Scientist: The target is an NAD(P)H-binding protein from Levilactobacillus brevis: MKDSGLVRIKLVICQTKADMTLLIDLDGAVKTMQAAEIAGVSRFLMISMLFAEDRNLWADPLKPLYVAKFYADNWLVRQTHLDYTIVQPGALSFHAGTGLIKSDPLAVGSVPRADLAAFLVAALHAPQTIGKTIPLLSGDQSIAQVIDQL

The starting binder is a nanobody: QVKLEESGGGSVQTGGSLRLTCAASGRTDDLYITGWFRQAPGKEREFVSGILSNGEDLGYADSVKGRFTISRDNAKNTVDLQMNSLKPEDTAIYYCAASLDPFFLLTPSDFAYWGQGTQVTVSS

The two are predicted to dock like this:
Amino acid sequence: MKDSGLVRIKLVICQTKADMTLLIDLDGAVKTMQAAEIAGVSRFLMISMLFAEDRNLWADPLKPLYVAKFYADNWLVRQTHLDYTIVQPGALSFHAGTGLIKSDPLAVGSVPRADLAAFLVAALHAPQTIGKTIPLLSGDQSIAQVIDQL
Amino acid sequence: QVKLEESGGGSVQTGGSLRLTCAASGRTDDLYITGWFRQAPGKEREFVSGILSNGEDLGYADSVKGRFTISRDNAKNTVDLQMNSLKPEDTAIYYCAASLDPFFLLTPSDFAYWGQGTQVTVSS
């Protein structure tokens, strides 16, 4: 194990990033859930990650983010009474939004950022998304069609 | 470990073309996203384009849309950026970056592996 000045600086930066991920993406998410319950706001939308529940796909440099998302999602589901919807987008692309998506837990791919935004707005007004974890990719179905099939 | 090496940079006049190649070596079977970033002097590194291992491109920054094309050759483990109709504003160091991870906001912090960069200079 080499312990040089460059290696120590690199490890501190990595630990700092991991600490900020834990403070923001896990602890911050839980605090937001607790604040919503205290305020009497029951509807809660969470942006997670495609495959957040599959540890075999957790790879650096995003492994701390996967860990934070997995446990934040678990807290939302198990430790709150919020009417939650968890959305798991694929890679966010720069393509123009199409309004056409799919929700396939076994697929990989991308989704335009505009279509993620449009889905979140639709889900906010769709009770059938309550209590659901929804993978989100570009596809061939309208947002309404995907919501109707939940 | 993955190693990325850019090539194809250089100087060209406005309206010219260059083709950048990113060659990946080492443990390349696990790479999910390969992309191109660029950094002009005094500016932050910005996303140019990316491509998934299945060949699906992730789009292009507005400033290069219609002029640049990303492509992948899985047999050679290369990702190319064809840059046409170059403008002085395209002058930058171009970096290849890669990641094993399917979820990205396409920011520099999302990428585990980086090449050394190749200079592209577009003169008027």
């Amino acid at each position: 194990m080499k312990d040089s000045g460059l290696v120590r600086i690199k490890l501190v930066i990595c630990q700092t990033k991991a600490d900020m991920t834990l403070l923001i993406d896990l602890d911050g998410a839980v605090k937001t859930m607790q604040a919503a319950e205290i305020a009497g706001v029951s509807r809660f939308l969470m942006i997670s990650m495609l495959f957040a529940e599959d540890r075999n796909l957790w790879a650096d440099p995003l492994k701390p983010l996967y860990v934070a998302k997995f446990y934040a999602d678990n807290w939302l589901v198990r430790q709150t009474h919020l009417d939650y919807t968890i959305v798991q987008p694929g890679a966010l692309s720069f393509h123009a939004g199409t309004g056409l998506i799919k929700s396939d837990p076994l697929a990989v791919g991308s989704v335009p950022r505009a279509d993620l935004a449009a889905f979140l707005v639709a889900a906010l007004h769709a009770p059938q998304t309550i209590g659901k974890t929804i993978p989100l990719l570009s596809g061939d179905q309208s947002i309404a069609q995907v919501i109707d099939q939940l | 470990q993955v190693k990325l090496e850019e090539s194809g940079g250089g100087s060209v006049q406005t309206g010219g073309s260059l083709r950048l190649t990113c060659a990946a070596s080492g443990r390349t079977d696990d790479l999910y996203i390969t992309g191109w970033f660029r950094q002009a002097p005094g500016k932050e590194r910005e996303f140019v384009s990316g491509i998934l291992s299945n060949g699906e491109d992730l789009g292009y920054a507005d400033s290069v849309k219609g002029r640049f094309t990303i492509s992948r050759d899985n047999a050679k483990n290369t990702v190319d950026l064809q840059m046409n109709s170059l403008k002085p504003e395209d002058t930058a160091i171009y970096y290849c970056a890669a990641s094993l991870d399917p979820f990205f906001l396409l920011t520099p912090s999302d990428f585990a592996y980086w090449g050394q960069g190749t200079q592209v200079t577009v003169s008027s």

How does it sit?

Colleague: The binder's CDR3 lies against a largely nonpolar target surface that includes M49, L62, Y66 and L92. Its CDR2 runs along target residues S93 to H95 and reaches S110, while CDR1 meets target V108. Numbering is sequential along each chain, not by an antibody scheme. All the structures and binding effects here are predicted rather than measured. Each mutant is compared with the reference, the best design so far.

Scientist: What do F103Y and F111I do?

Colleague: Binder F103 rests against target M49 and P89, and binder F111 grazes target P61. The pair is predicted to leave stability about the same, so the reference stays. The tyrosine keeps both partners and the isoleucine has no steady contact. The pose shifts, losing hydrogen bonds to target L92 and R113, and the contacts don't explain why that costs so little.

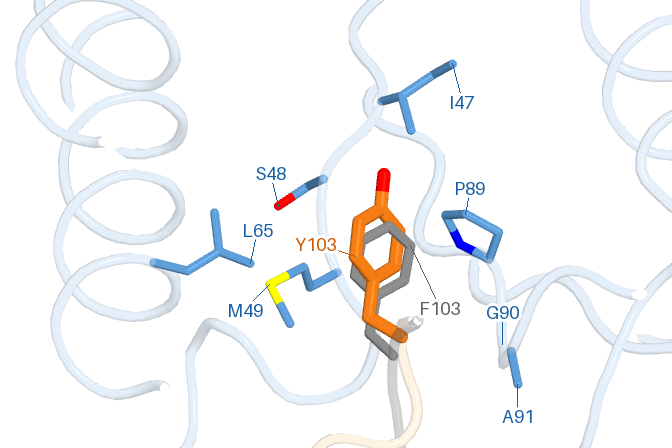
Binder F103Y beside target M49 and P89, with the old side chain gray, the new one orange and target residues blue. The close-ups each come from a single predicted structure, whose polar contacts are dashed; the discussion ignores those that don't recur across predictions.

Scientist: And F104L with D110W?

Colleague: Binder F104 touches target L62 and shares a backbone hydrogen bond with target L92, while binder D110 skims target P61 and L62. Predicted stability hardly moves, and neither is kept. The leucine retains only the backbone bond, while the tryptophan reaches target V12, L62 and L65. A loss and a gain may be cancelling.

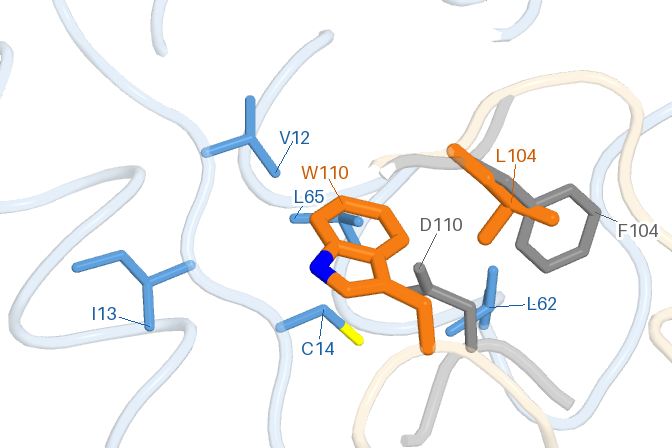
Binder F104L and D110W with target V12, L62 and L65.

Scientist: In CDR2, what about L52H and E56L?

Colleague: Binder L52 lies against target G109, and binder E56 hydrogen-bonds to target S110. This mutant is predicted to destabilize the complex and is dropped. It has no reliable pose, so its contacts are unknown, though leucine cannot supply glutamate's side-chain hydrogen bond.

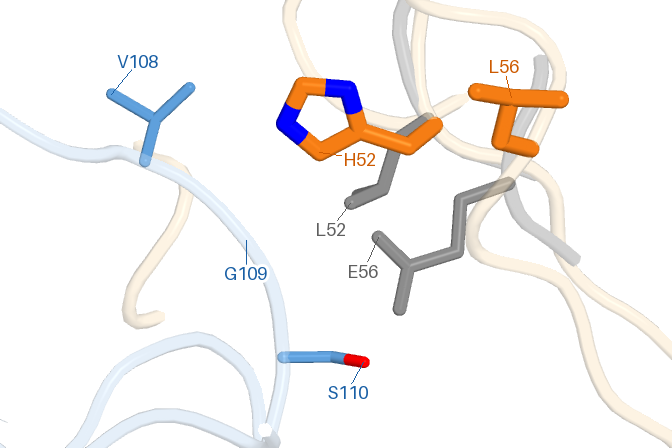
Binder L52H and E56L, overlaid on the reference pose, near target V108, G109 and S110.

Scientist: How do L58W and G59W fare?

Colleague: Binder L58 contacts target S93 and pairs backbones with target F94, and the backbone of binder G59 bonds to target H95. The tryptophans are predicted to destabilize the complex, so the reference stands. The binder's placement becomes uncertain. Perhaps two bulky rings keep the backbones from approaching closely.

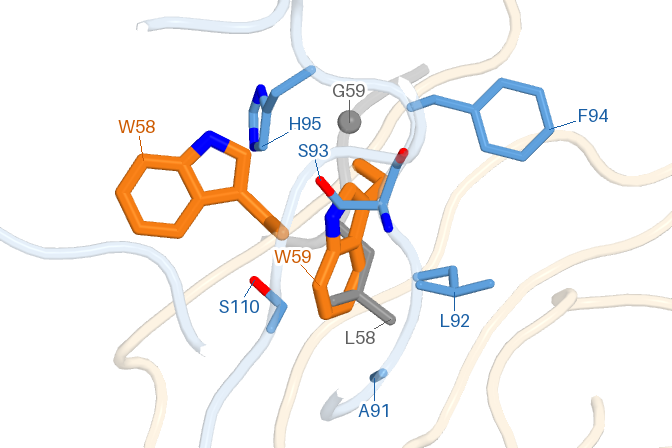
Binder L58W and G59W, overlaid on the reference pose, along target S93, F94 and H95.

Scientist: What happens with D101Y and F103W?

Colleague: Binder D101 touches target L62 and Y66, hydrogen-bonding to the latter, and binder F103 meets target M49 and P89. No real change in stability is predicted, and neither carries forward. The tyrosine contacts target L57, A59 and Y66, bonding to the backbones of the first two. The tryptophan trades its partners for target L62, and a bond to target R113 disappears, possibly offsetting those gains.

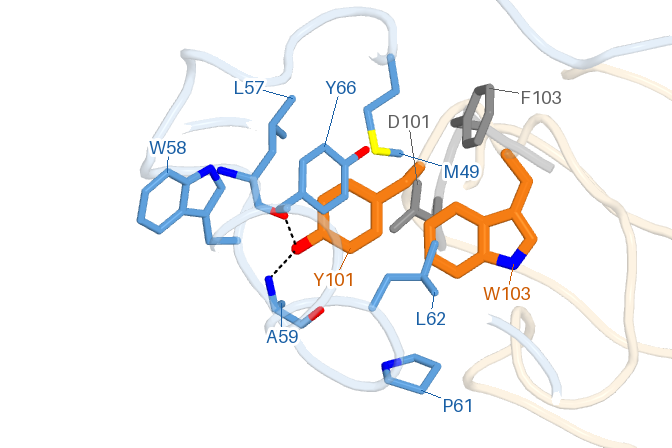
Binder D101Y and F103W among target L57, A59, L62 and Y66.

Scientist: And E56Q alone?

Colleague: Binder E56 is the hydrogen-bond partner of target S110. The mutation is predicted to destabilize the complex, so glutamate stays. No dependable pose emerges. Since glutamine is nearly the same size, the charged carboxylate probably matters, perhaps as a stronger acceptor for the serine hydroxyl.

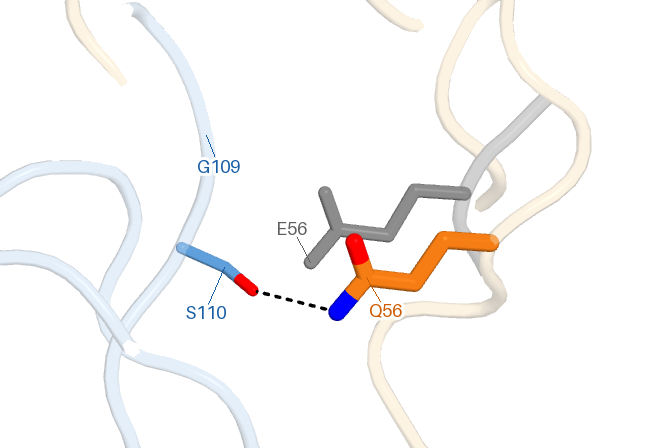
Binder E56Q beside target G109 and S110.

Scientist: Suppose L58W comes with L106A?

Colleague: Binder L58 lies along target S93 and F94, and binder L106 also leans on that phenylalanine. Together the mutations are predicted to destabilize the complex, and they are discarded. The pose is unresolved. Both mutants containing L58W fare poorly, which suggests crowding, but neither isolates it.

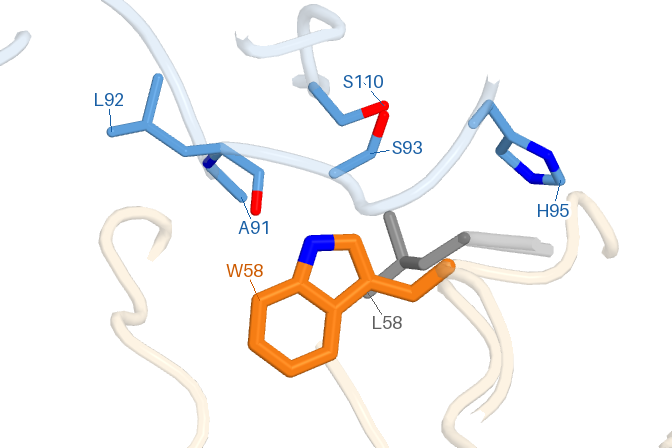
Binder L58W near target A91, S93 and H95.

Scientist: What about L52N and P102I?

Colleague: Binder L52 covers target G109, and binder P102 sits against target F51. These are predicted to destabilize the complex, leaving the reference unchanged. The binder cannot be placed with confidence. Losing leucine's nonpolar contact or proline's restraint on the loop could each be responsible.

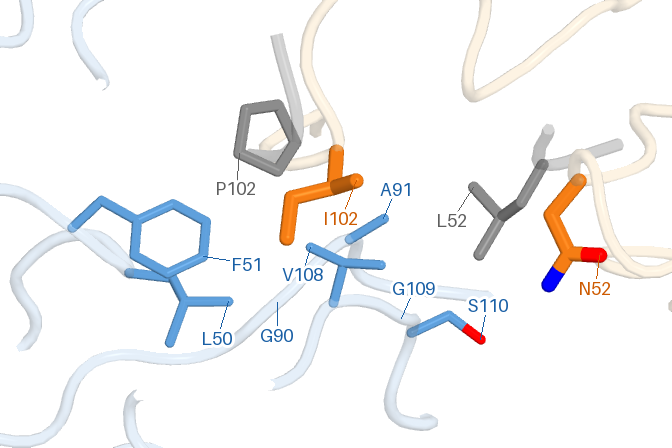
Binder P102I and L52N with target L50, F51 and G109.

Scientist: What does D110I do?

Colleague: Binder D110 only brushes target P61 and L62. This mutation is predicted to stabilize the complex greatly, and the mutant becomes the reference. Isoleucine settles against target L62, while binder P102 gains target L50 and binder F104 gains target I47. The bond to target R113 and binder L106's packing against target F94 are lost. The likely benefit is removing a charge from a nonpolar surface, where aspartate would shed water without compensation. F104L may have masked a similar benefit from D110W.

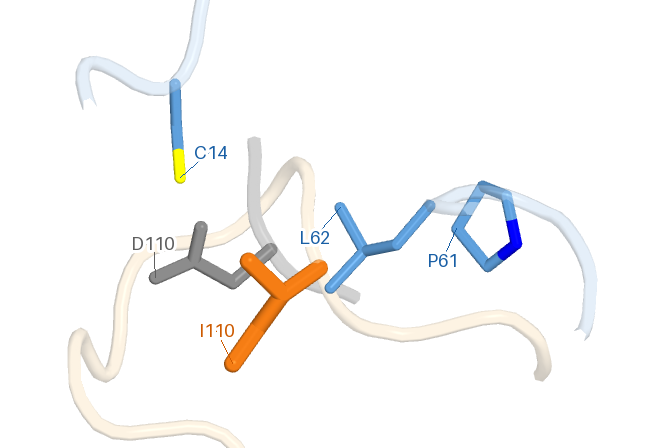
Binder D110I beside target C14, P61 and L62.

Scientist: From there, how do F103S and L106F compare?

Colleague: Binder F103 now contacts target M49 and L62, while binder L106 grazes target A91, L92 and F94. The pair is predicted to destabilize the complex and is set aside. The new phenylalanine meets target L92 and F94, but serine keeps only target M49, and binder F104 loses its backbone bond. Removing the ring at 103 plausibly loosens the loop.

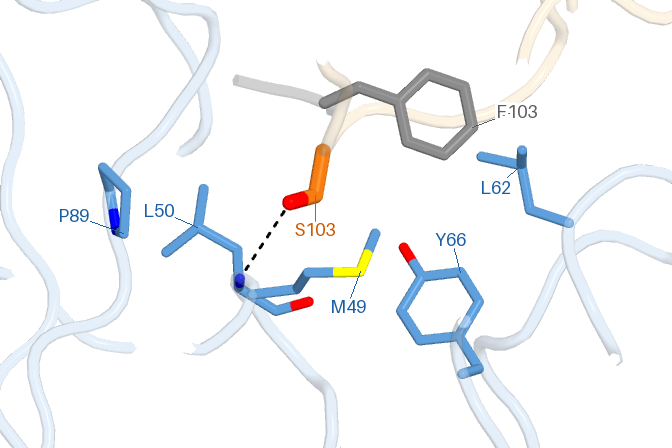
Binder F103S among target M49, L62 and Y66.

Scientist: And L106F with F104Y?

Colleague: Binder L106 is peripheral, whereas binder F104 nestles among target V12, I47, P89, A91 and L92. This mutant is predicted to destabilize the complex severely, so the reference holds. There is no trustworthy pose. Burying a hydroxyl in that nonpolar pocket is a plausible cause, although L106F may contribute.

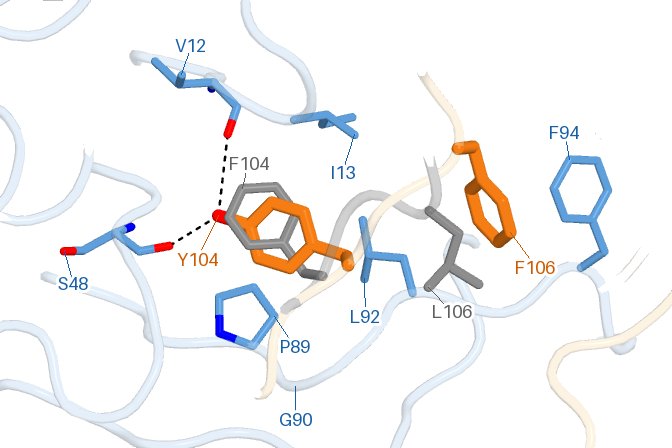
Binder F104Y and L106F with target V12, P89, L92 and F94.

Scientist: What comes of D101M and S109E?

Colleague: Binder D101 touches target Y66, and binder S109 skims target C14, Q15, P61 and L62. The combination is predicted to stabilize the complex, and both join the reference. Methionine contacts target L57 and Y66, glutamate just brushes target L62, and binder L52 and N54 gain contact with target V108. A flexible nonpolar chain may suit this patch better than aspartate, but the two mutations aren't separated.

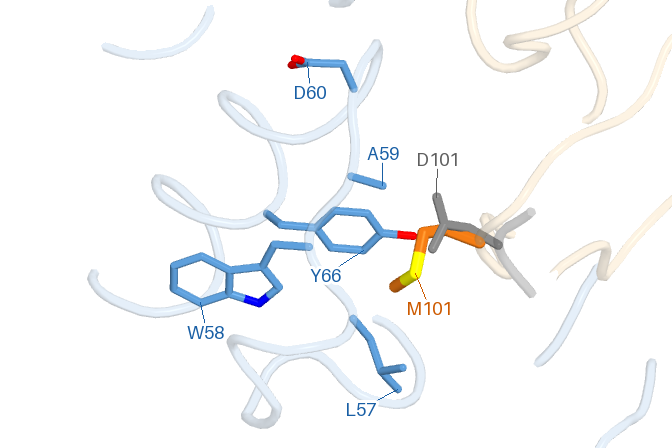
Binder D101M near target L57, A59 and Y66.

Scientist: How about N54W and F104W?

Colleague: Binder N54 touches target V108 and hydrogen-bonds to its backbone, and binder F104 occupies its pocket. The tryptophans are predicted to destabilize the complex, and neither is retained. Binder W54 contacts target V108 and G109 without the bond, W104 loses target V12, and other CDR2 contacts fall away. Either the missing bond or an oversized ring could explain it.

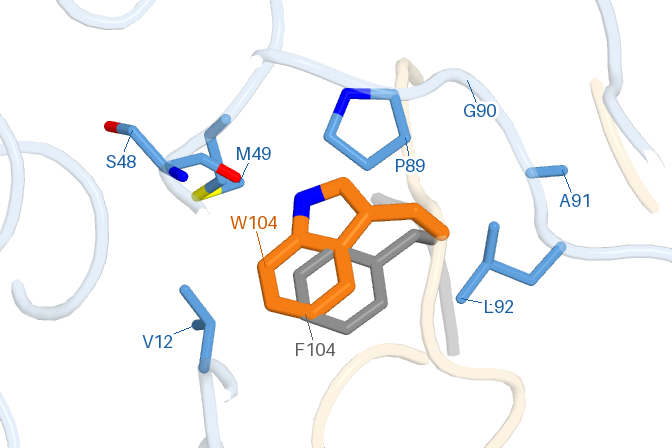
Binder F104W among target V12, P89 and L92.

Scientist: What about L31I with M101L?

Colleague: Binder L31 has no steady partner, and binder M101 lies against target L57 and Y66. The prediction is essentially a tie, so the reference stays. Isoleucine also finds no partner, and leucine keeps both of methionine's, suggesting that either nonpolar chain serves at 101.

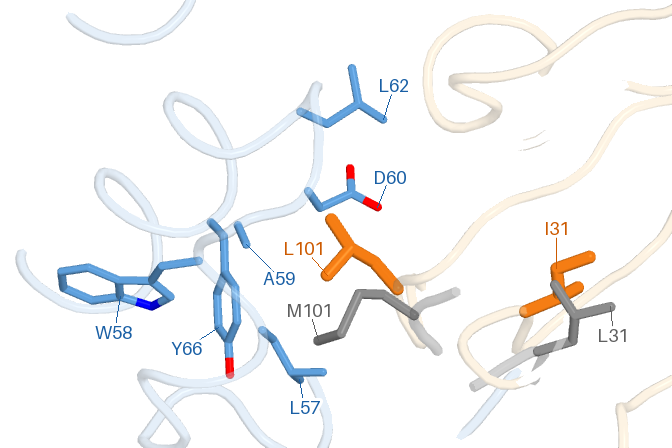
Binder M101L and L31I, with target L57, A59 and Y66 drawn.

Scientist: And G59I by itself?

Colleague: Binder G59 bonds through its backbone to target H95. Isoleucine is predicted to destabilize the complex sharply, so glycine remains. No pose is convincing. This position probably needs glycine's small size or backbone freedom, which also fits the mutant containing G59W.

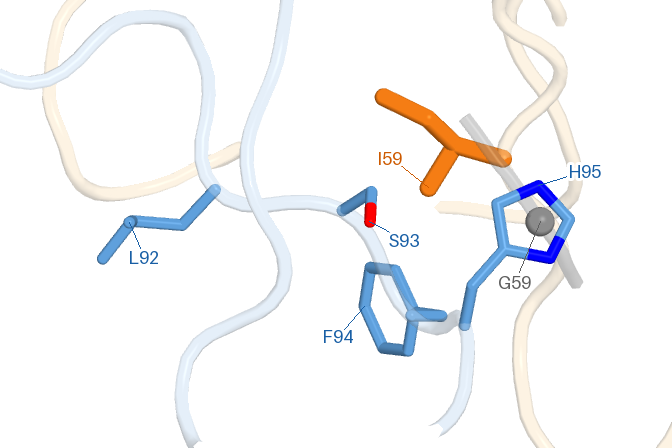
Binder G59I, overlaid on the reference pose, beside target F94 and H95.

Scientist: What do D57Q and I110W give?

Colleague: Binder D57 bonds to target H95 through both backbone and side chain, and binder I110 now only grazes target L62. Stability is predicted to stay level, and neither is adopted. Glutamine keeps just the backbone bond, and binder G59 loses its own. Tryptophan reaches target L65, and contacts with target D60 and F94 appear elsewhere. Position 110 seems to have room for a larger nonpolar group.

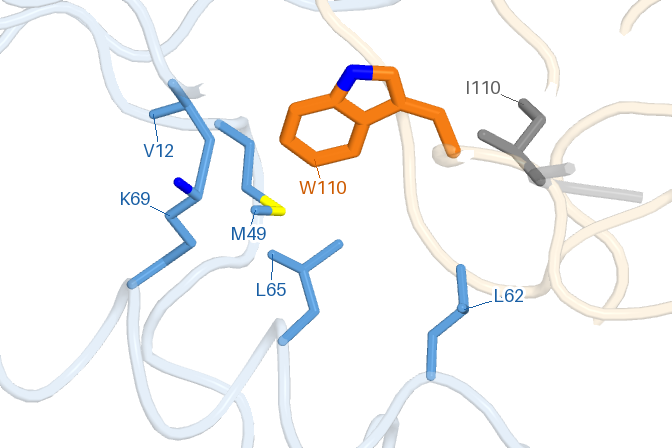
Binder I110W near target V12, L62 and L65.

Scientist: In CDR1, what about L31I with Y32I?

Colleague: Binder L31 lacks a steady contact, while binder Y32 touches target F51 and V108 and bonds to the backbone of target G109. The pair is predicted to stabilize the complex and becomes the reference. Binder I31 remains unengaged, I32 merely brushes target V108, and CDR2 loses its hold on that valine. However, binder M101 gains target W58, A59 and L62, so CDR3 may seat more closely. L31I's earlier tie points toward Y32I, without isolating it.

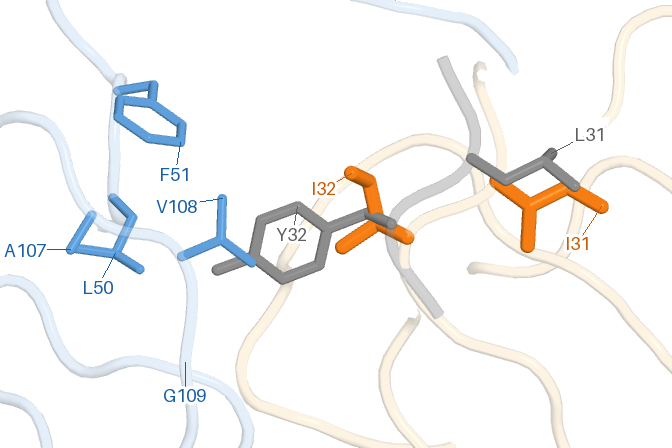
Binder Y32I and L31I with target F51, V108 and G109.

Scientist: And D57M?

Colleague: Binder D57 still makes both bonds to target H95. Methionine is predicted to neither stabilize nor destabilize the complex appreciably, so aspartate stays. Its backbone bond survives, while the side-chain bond and binder G59's bond go, and binder N54 regains its bond to target V108. As with D57Q, the carboxylate looks dispensable.

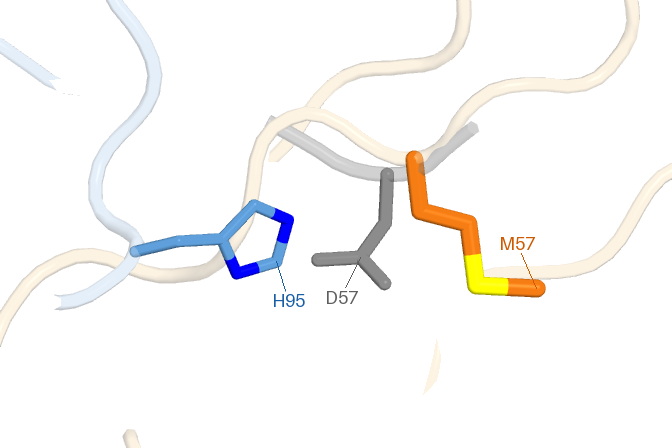
Binder D57M beside target H95.

Scientist: Which design comes out best overall?

Colleague: The one carrying L31I, Y32I, D101M, S109E and D110I, which together are predicted to stabilize the complex greatly relative to the start, with a confidently modelled interface: QVKLEESGGGSVQTGGSLRLTCAASGRTDDIIITGWFRQAPGKEREFVSGILSNGEDLGYADSVKGRFTISRDNAKNTVDLQMNSLKPEDTAIYYCAASLMPFFLLTPEIFAYWGQGTQVTVSS

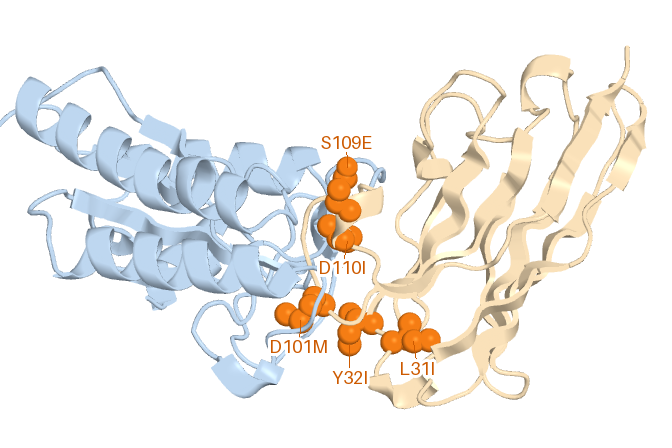
The final complex, with the target pale blue, the binder pale orange and the mutated side chains as orange spheres.

Scientist: So what does this target want from a binder?

Colleague: The predictions favor a nonpolar CDR3 face. The clearest evidence is isoleucine replacing aspartate at binder 110, beside target L62. They also favor methionine or leucine at binder 101 against target L57 and Y66, proline at 102 against target L50 and F51, and an aromatic ring at 103 near target M49. Phenylalanine at binder 104 suits the pocket of target V12, I47, P89 and L92. Most of those preferences come from paired mutations, so they are less certain.

In CDR2, they favor keeping binder E56 for target S110, G59 beside target H95, and the leucines at 52 and 58. Binder 57 tolerates other side chains, and binder 32 does not need tyrosine. The changes they argue against are bulk at binder 58 or 59, losing the carboxylate at 56, serine at 103, and a hydroxyl or larger ring at 104.